# Side-chain preferences of a nanobody against a clostridial UDP-N-acetylglucosamine pyrophosphorylase

The surface that the nanobody covers on UDP-N-acetylglucosamine pyrophosphorylase from Clostridia comprises the end of a helix, the loop that follows it and neighbouring strands. It is largely polar, with amide, hydroxyl and charged side chains.

The target sequence, which may be one domain of the enzyme, is: MVHELTVYKLGKLLNELSSQYDVNLLVKRKLSGGFITITGEVNVDYIPTDKKTLKGNNIIGLKVKNNSGEIDLKITGIKDTLFKVEVAPTKFKEVSIGGLSIDKIQESKDECKVRVDEDLIFTVSAPSEVVEKLI

The starting nanobody is: EVKLVESGGGLVQPGGSLRLSCAASGRTFSIRAMGWYRQTPGKQRDLVAGINVNGGTNYGDSVKGRFTISRDNTKNTVYLQMNSLKPEDTAVYYCAASQNNSVRPSNVAYWGQGTQVTVSS

Structure prediction before any mutation:
């Protein structure tokens, strides 16, 4: 299901998801001649509050950790920015055991993807229905 | 190193209320989430509630709506307000702390010694 969220609501969602579930990020950016890919476990460092007087109250701070280290990633909103957020079950191909291969698309019942705009994909260790209720 | 000290346990009648506290000391800057587990004899510890530094909360299904976790914003202290207590809430309650955003069992880095809560007439 597709939603439109302010930076405040997105920050709240990511913080709640990371408090309850494993959350991993994939960011893939197209460059001349290839892609830059960032992956890792997400720890939400800070989120916007509803206090309008604070500097930086339009930024979600994430720490992304993998085998190479930990990096800081920021999601920045401006006034009236809406992020497109799509929640869907993780899909996989079913392969038959015993020598028969069946390329049938299946939907996970215990993992989903949360896509923020086009290039931020969060994998969450929860059913999509559970994540939808937190929005 | 982090030390967790629980307080506030005791005996209470069904329908009553109790407030648990957990104070963290030591290298507390590394703590990103704190919470409560409970355990009855012969069973595994169950998550009761968790809260992270950004205020994200989670609750076990059996306590949702009756228990409230909160955190002092200036301290490394968390509280569990337990309302509408039932005999099945009788357990040893353990404080837990994590270096990431959740106190799921695999993420708990530090445990308290536990405080007994008994709900009985």
């Amino acid at each position: 299901m597709v939603h439109e969220l302010t930076v405040y609501k997105l920050g709240k969602l990511l913080n709640e998801l990371s408090s309850q579930y494993d959350v991993n990020l994939l960011v893939k950016r197209k460059l001349s001649g290839g892609f830059i890919t960032i992956t890792g476990e997400v720890n939400v460092d800070y989120i916007p509050t509803d206090k309008k007087t604070l500097k930086g109250n339009n930024i979600i701070g994430l720490k992304v950790k993998n085998n190479s280290g930990e990096i800081d990633l920021k999601i920045t909103g401006i006034k009236d920015t809406l992020f497109k957020v799509e929640v869907a079950p993780t899909k996989f191909k079913e392969v038959s055991i015993g020598g028969l291969s069946i390329d049938k698309i299946q939907e996970s019942k215990d993992e989903c993807k949360v896509r923020v705009d086009e290039d931020l994909i969060f994998t969450v260790s929860a059913p999509s229905e559970v994540v939808e209720k937190l929005i | 190193e982090v030390k967790l000290v629980e307080s506030g346990g005791g005996l209470v009648q069904p329908g009553g209320s109790l407030r648990l506290s957990c104070a963290a000391s030591g290298r507390t800057f590394s703590i990103r989430a704190m919470g409560w587990y409970r355990q009855t004899p012969g069973k595994q510890r169950d998550l009761v509630a968790g809260i992270n530094v950004n205020g994200g909360t989670n609750y076990g299904d059996s306590v949702k709506g009756r228990f409230t976790i909160s955190r002092d914003n200036t301290k490394n202290t968390v509280y569990l307000q337990m309302n509408s207590l039932k005999p099945e809430d009788t357990a040893v309650y353990y404080c837990a702390a994590s270096q990431n955003n959740s106190v799921r069992p695999s993420n708990v880095a530090y445990w308290g010694q536990g405080t007994q809560v008994t709900v009985s007439s």

Residues are numbered sequentially along each chain, without an antibody numbering scheme. Every structure and effect reported here is computed rather than measured. Each mutant makes one edit to the best design so far and is compared with it.

## CDR1 and CDR2 against the helix and strand

The first mutant carries N54F. In CDR2 of the binder, N54 hydrogen-bonds to target N15 and the backbone of V44 and D45, while resting against N15 and I47. The sequence containing N54F is predicted to bind more loosely. No reliable pose emerges, but a phenyl ring cannot supply the amide's hydrogen bonds, which probably accounts for the loss.

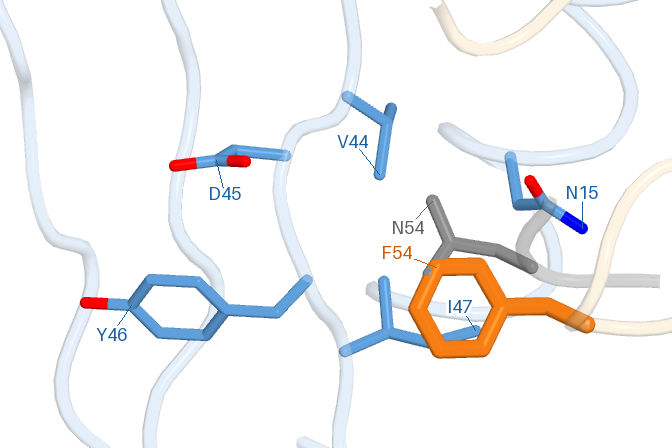
N54F is shown near target N15, V44, D45 and I47, with the old side chain gray, the new one orange and target residues blue. The close-ups each come from a single predicted structure, whose polar contacts are dashed; the discussion ignores those that don't recur across predictions.

N52L alters a nearby binder asparagine that also hydrogen-bonds to target N15. This variant is expected to lose affinity. Its placement is uncertain, although leucine, similar in size but nonpolar, would presumably leave N15 without this partner.

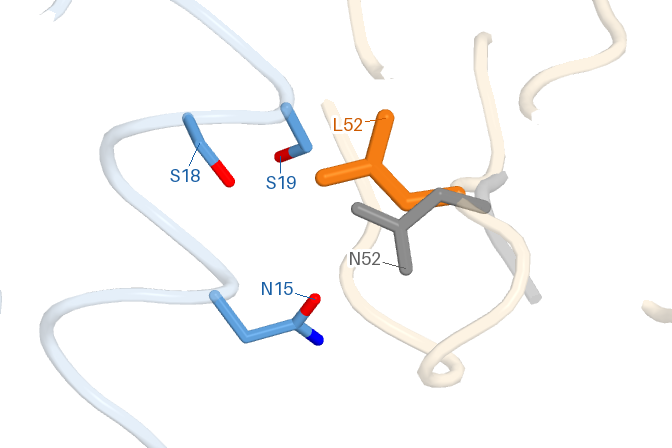
N52L is laid onto the earlier design's pose beside target N15, S18 and S19.

In CDR1, R32Y replaces an arginine that forms a salt bridge with target D45 and hydrogen-bonds to the backbone of V44 and D45. The predicted consequence is weakened binding. The tyrosine's contacts cannot be assigned, and the likely cost is the loss of positive charge opposite D45.

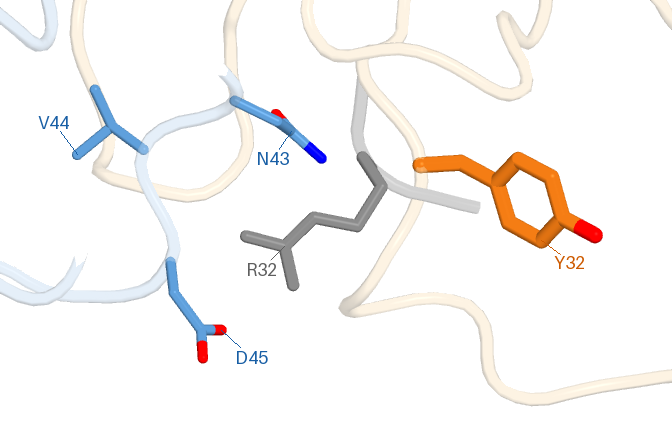
R32Y is overlaid on the earlier pose with target N43, V44 and D45.

G56D adds a carboxylate to CDR2, where the glycine only grazes target N15, E16 and S19. The computed effect on binding is negative. Without a dependable structure, repulsion from E16 and crowding against the helix both remain plausible.

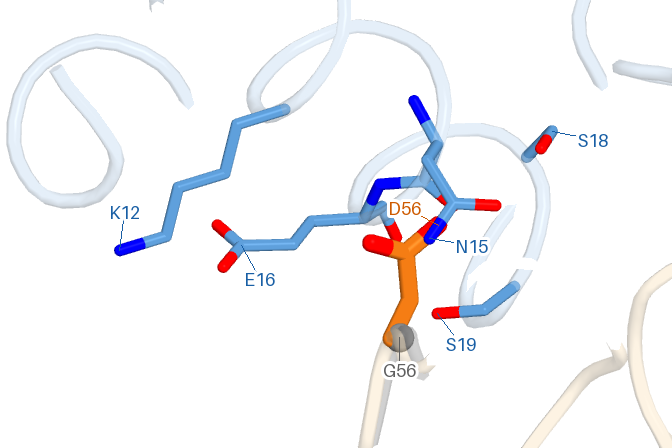
G56D is superimposed on the earlier pose near target K12, N15, E16 and S19.

N54I returns to the binder asparagine that links target N15 to the backbone of V44 and D45. Owing to this edit, the complex is predicted to weaken, and its geometry is unresolved. As with phenylalanine, a hydrophobic side chain seems a poor exchange for those hydrogen bonds, even with target I47 nearby.

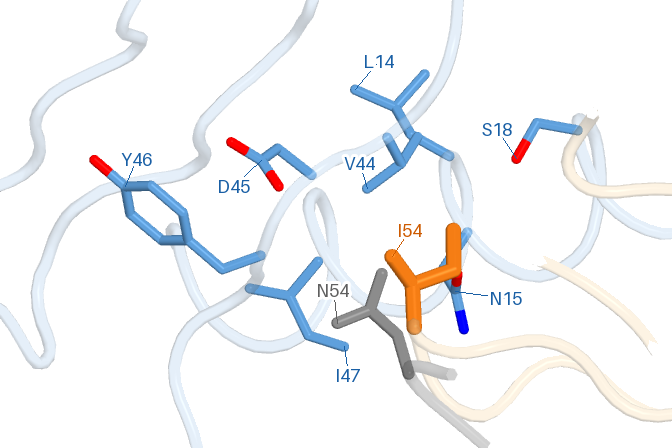
N54I is laid onto the earlier pose among target N15, S18, V44, D45 and I47.

## CDR3 and its surroundings

V103A shortens a CDR3 residue that has no persistent contact with the target. The net prediction is poorer binding, so the starting sequence remains the best design so far. The mutant cannot be placed reliably, and the contacts do not explain the result.

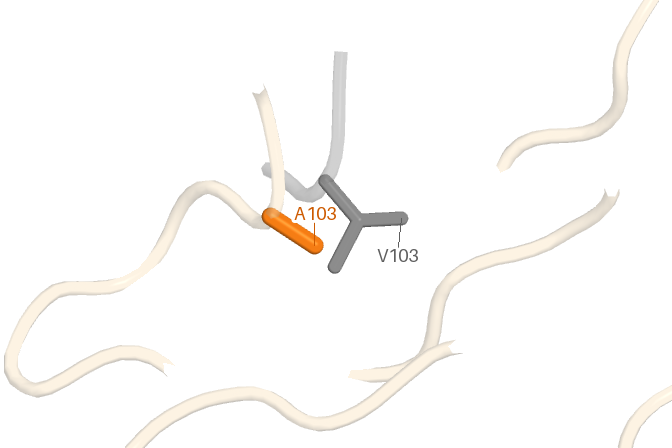
V103A is shown with no target residue close enough to be drawn.

N100R lengthens a CDR3 residue that only brushes target N43. The sequence containing N100R is predicted to bind more tightly, and the edit is carried forward. The arginine lies against N43 and forms salt bridges with target E41 and E70. The gain may come from complementing this acidic patch, from removing a poorly suited amide, or from both.

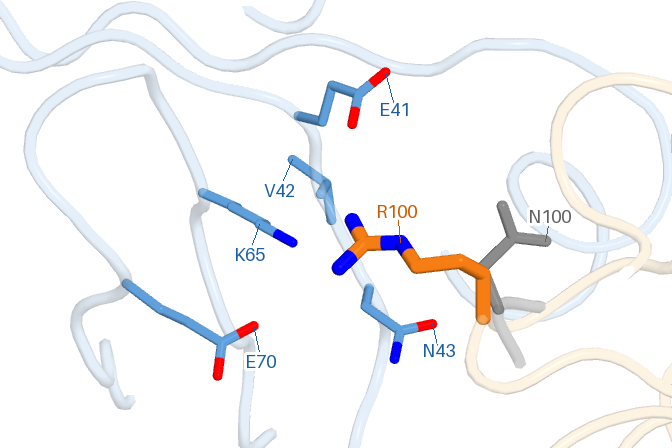
N100R is shown with target E41, V42, N43, K65 and E70.

## Contacts with the acidic strands and target N15

With R100 in place, R32L removes the binder arginine that pairs with target D45. This variant is expected to lose a great deal of affinity. No trustworthy pose is obtained, but the result suggests that an aliphatic chain cannot stand in for arginine's charged tip.

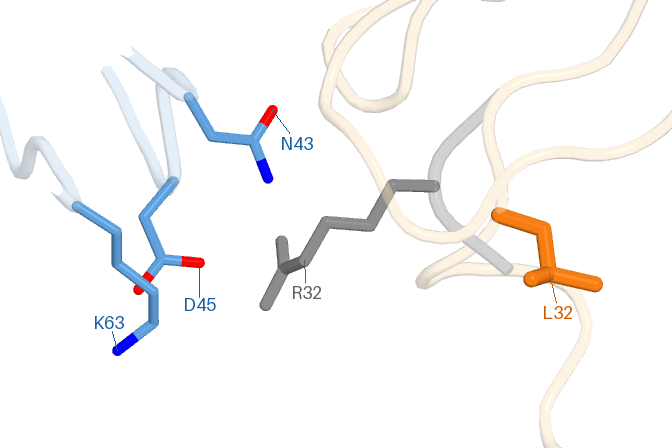
R32L is overlaid on the earlier pose beside target N43, D45 and K63.

N52H puts an imidazole in place of the binder amide that hydrogen-bonds to target N15. The computed consequence is greatly weakened binding, with no well-defined arrangement of the chains. Histidine can form hydrogen bonds, so this mutant and N52L together suggest that the site requires both the polarity and the compact shape of asparagine.

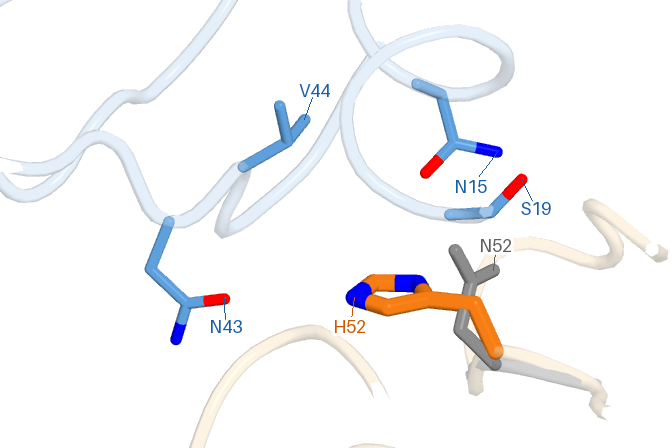
N52H is superimposed on the earlier pose near target N15, S19, N43 and V44.

R32F exchanges the binder's salt-bridge partner for target D45 for an aromatic ring. The predicted effect is strongly negative, and the ring's position is uncertain. Tyrosine, leucine and phenylalanine all lack a positive charge, which is the simplest inferred explanation for their shared decline.

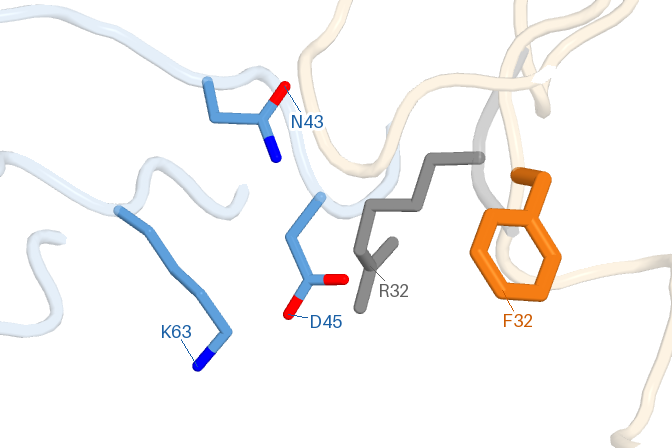
R32F is laid onto the earlier pose with target N43, D45 and K63.

R100Q substitutes a neutral amide for the CDR3 arginine that pairs with target E41 and E70 and leans on N43. Owing to R100Q, the complex is predicted to weaken, so arginine stays. The new contacts cannot be read with confidence. Glutamine, like the original asparagine, may pay a cost for shedding water here without gaining a charge pair in return.

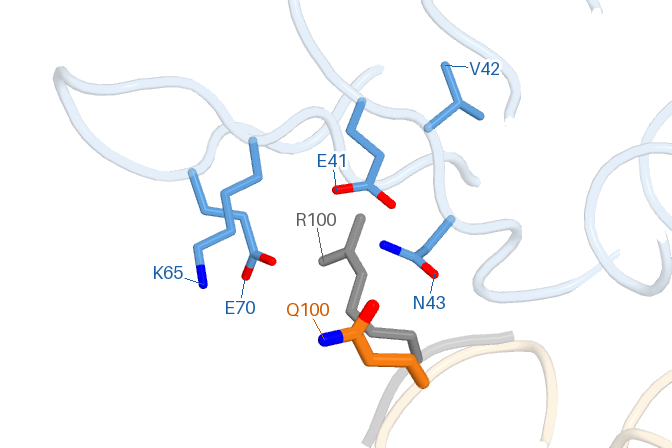
R100Q is shown near target E41, V42, N43, K65 and E70.

## The end of the helix and the adjacent strand

N58P changes a CDR2 residue that, in the best design so far, rests against target Q20. The net prediction is improved binding, and P58 is kept alongside R100. Proline lies against both S19 and Q20 of the target. Its ring probably fits the end of the helix more closely, and its restricted backbone may also steady this part of the binder.

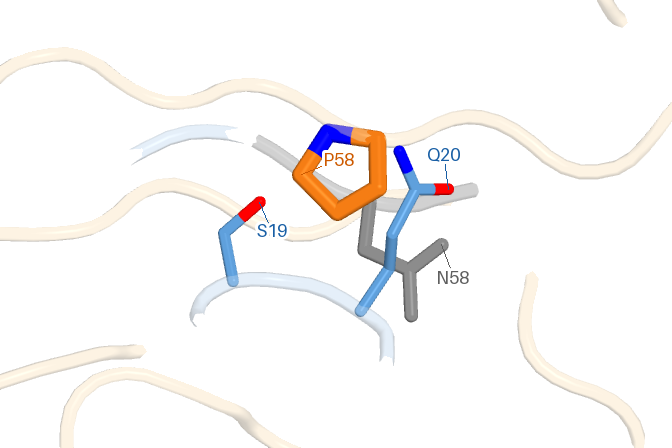
N58P is shown beside target S19 and Q20.

R100A truncates the binder arginine, which now forms a salt bridge with target E41, contacts N43 and hydrogen-bonds to the backbone of V42. The sequence containing R100A is predicted to bind about as tightly as before, and the edit is not adopted.

Alanine scarcely reaches E41 and N43. Meanwhile, binder R32 settles against N43, loses its hydrogen bond to the D45 backbone and approaches the like charge of target K63. The salt bridge at position 100 therefore seems dispensable, at least with P58 present. Alanine may be tolerated because, unlike asparagine and glutamine, it has no polar side-chain group to satisfy.

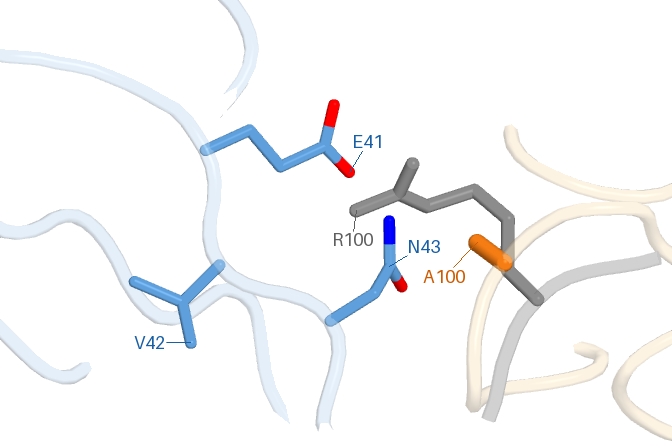
R100A is shown with target E41, V42 and N43.

N54D preserves the shape of the binder residue that hydrogen-bonds to target N15 and the V44 backbone and touches I47, but makes it acidic. This variant is expected to lose affinity sharply. Although its pose is undetermined, the chemistry suggests a reason: an aspartate side chain cannot donate a hydrogen bond to a backbone carbonyl, and it brings negative charge near target D45. Phenylalanine and isoleucine lack that donor too.

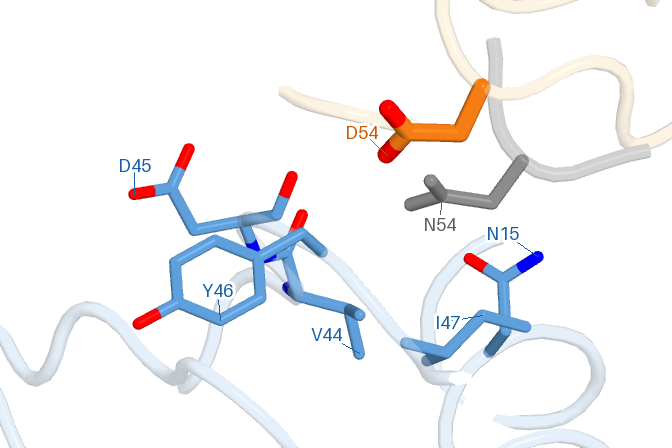
N54D is shown among target N15, V44, D45, Y46 and I47.

S102N enlarges a CDR3 residue that sits against target S19. The predicted consequence is greatly strengthened binding, and the edit is retained. N102 hydrogen-bonds to target D22 and the backbone of S18 and Y21, while fitting against S19 and Q20. The longer amide apparently reaches polar groups at the helix exit that serine cannot.

Other binder contacts shift and may contribute. R100 leaves target N43 and gains a salt bridge with D22 and a hydrogen bond to the V23 backbone. R32 comes to rest on N43 and gives up its hydrogen bond to the D45 backbone.

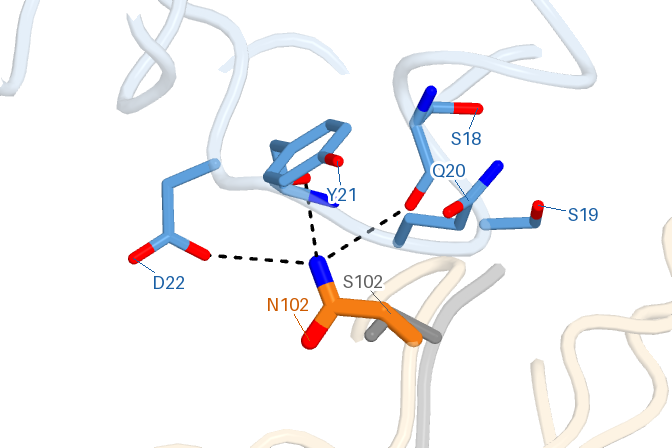
S102N is shown with target S18, S19, Q20, Y21 and D22.

## The interface as a whole

The best design overall combines N100R, N58P and S102N. It is predicted to bind far better than the starting nanobody, although its interface is modelled with only moderate confidence.

Its sequence is: EVKLVESGGGLVQPGGSLRLSCAASGRTFSIRAMGWYRQTPGKQRDLVAGINVNGGTPYGDSVKGRFTISRDNTKNTVYLQMNSLKPEDTAVYYCAASQRNNVRPSNVAYWGQGTQVTVSS

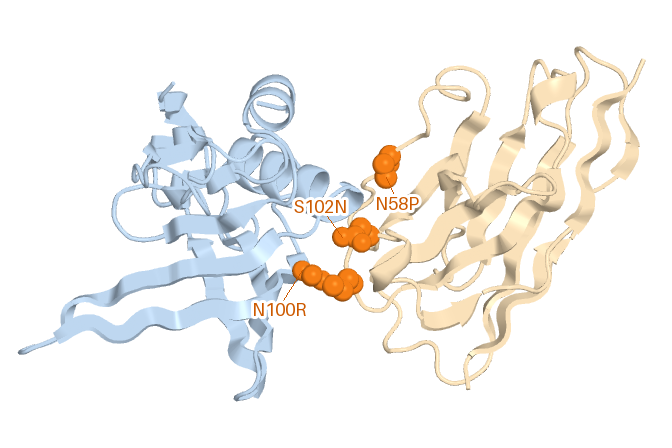
The whole final complex is shown with the target pale blue, the binder pale orange and the side chains that differ from the start as orange spheres.

The predictions favor a binder that meets this surface with precisely placed polar groups. Asparagine is preferred at binder positions 52 and 54, facing target N15 and the V44 backbone, and at 102, where the helix runs into the loop bearing D22. Arginine is preferred at 32, opposite target D45, and proline at 58, against S19 and Q20. Position 100 accepts arginine or, in the one background tested, alanine, while neutral amides fare less well. Binder N101 contacts target S18, N43 and V44, and binder R104 and N107 engage D22, but no mutant tests their importance.

The predictions disfavor hydrophobic or aromatic replacements at binder positions 32, 52 and 54, aspartate at 54 or 56, and shortening V103 to alanine. Across this surface, they chiefly reward side chains whose reach and hydrogen-bond donors match the target's exposed backbone and polar residues.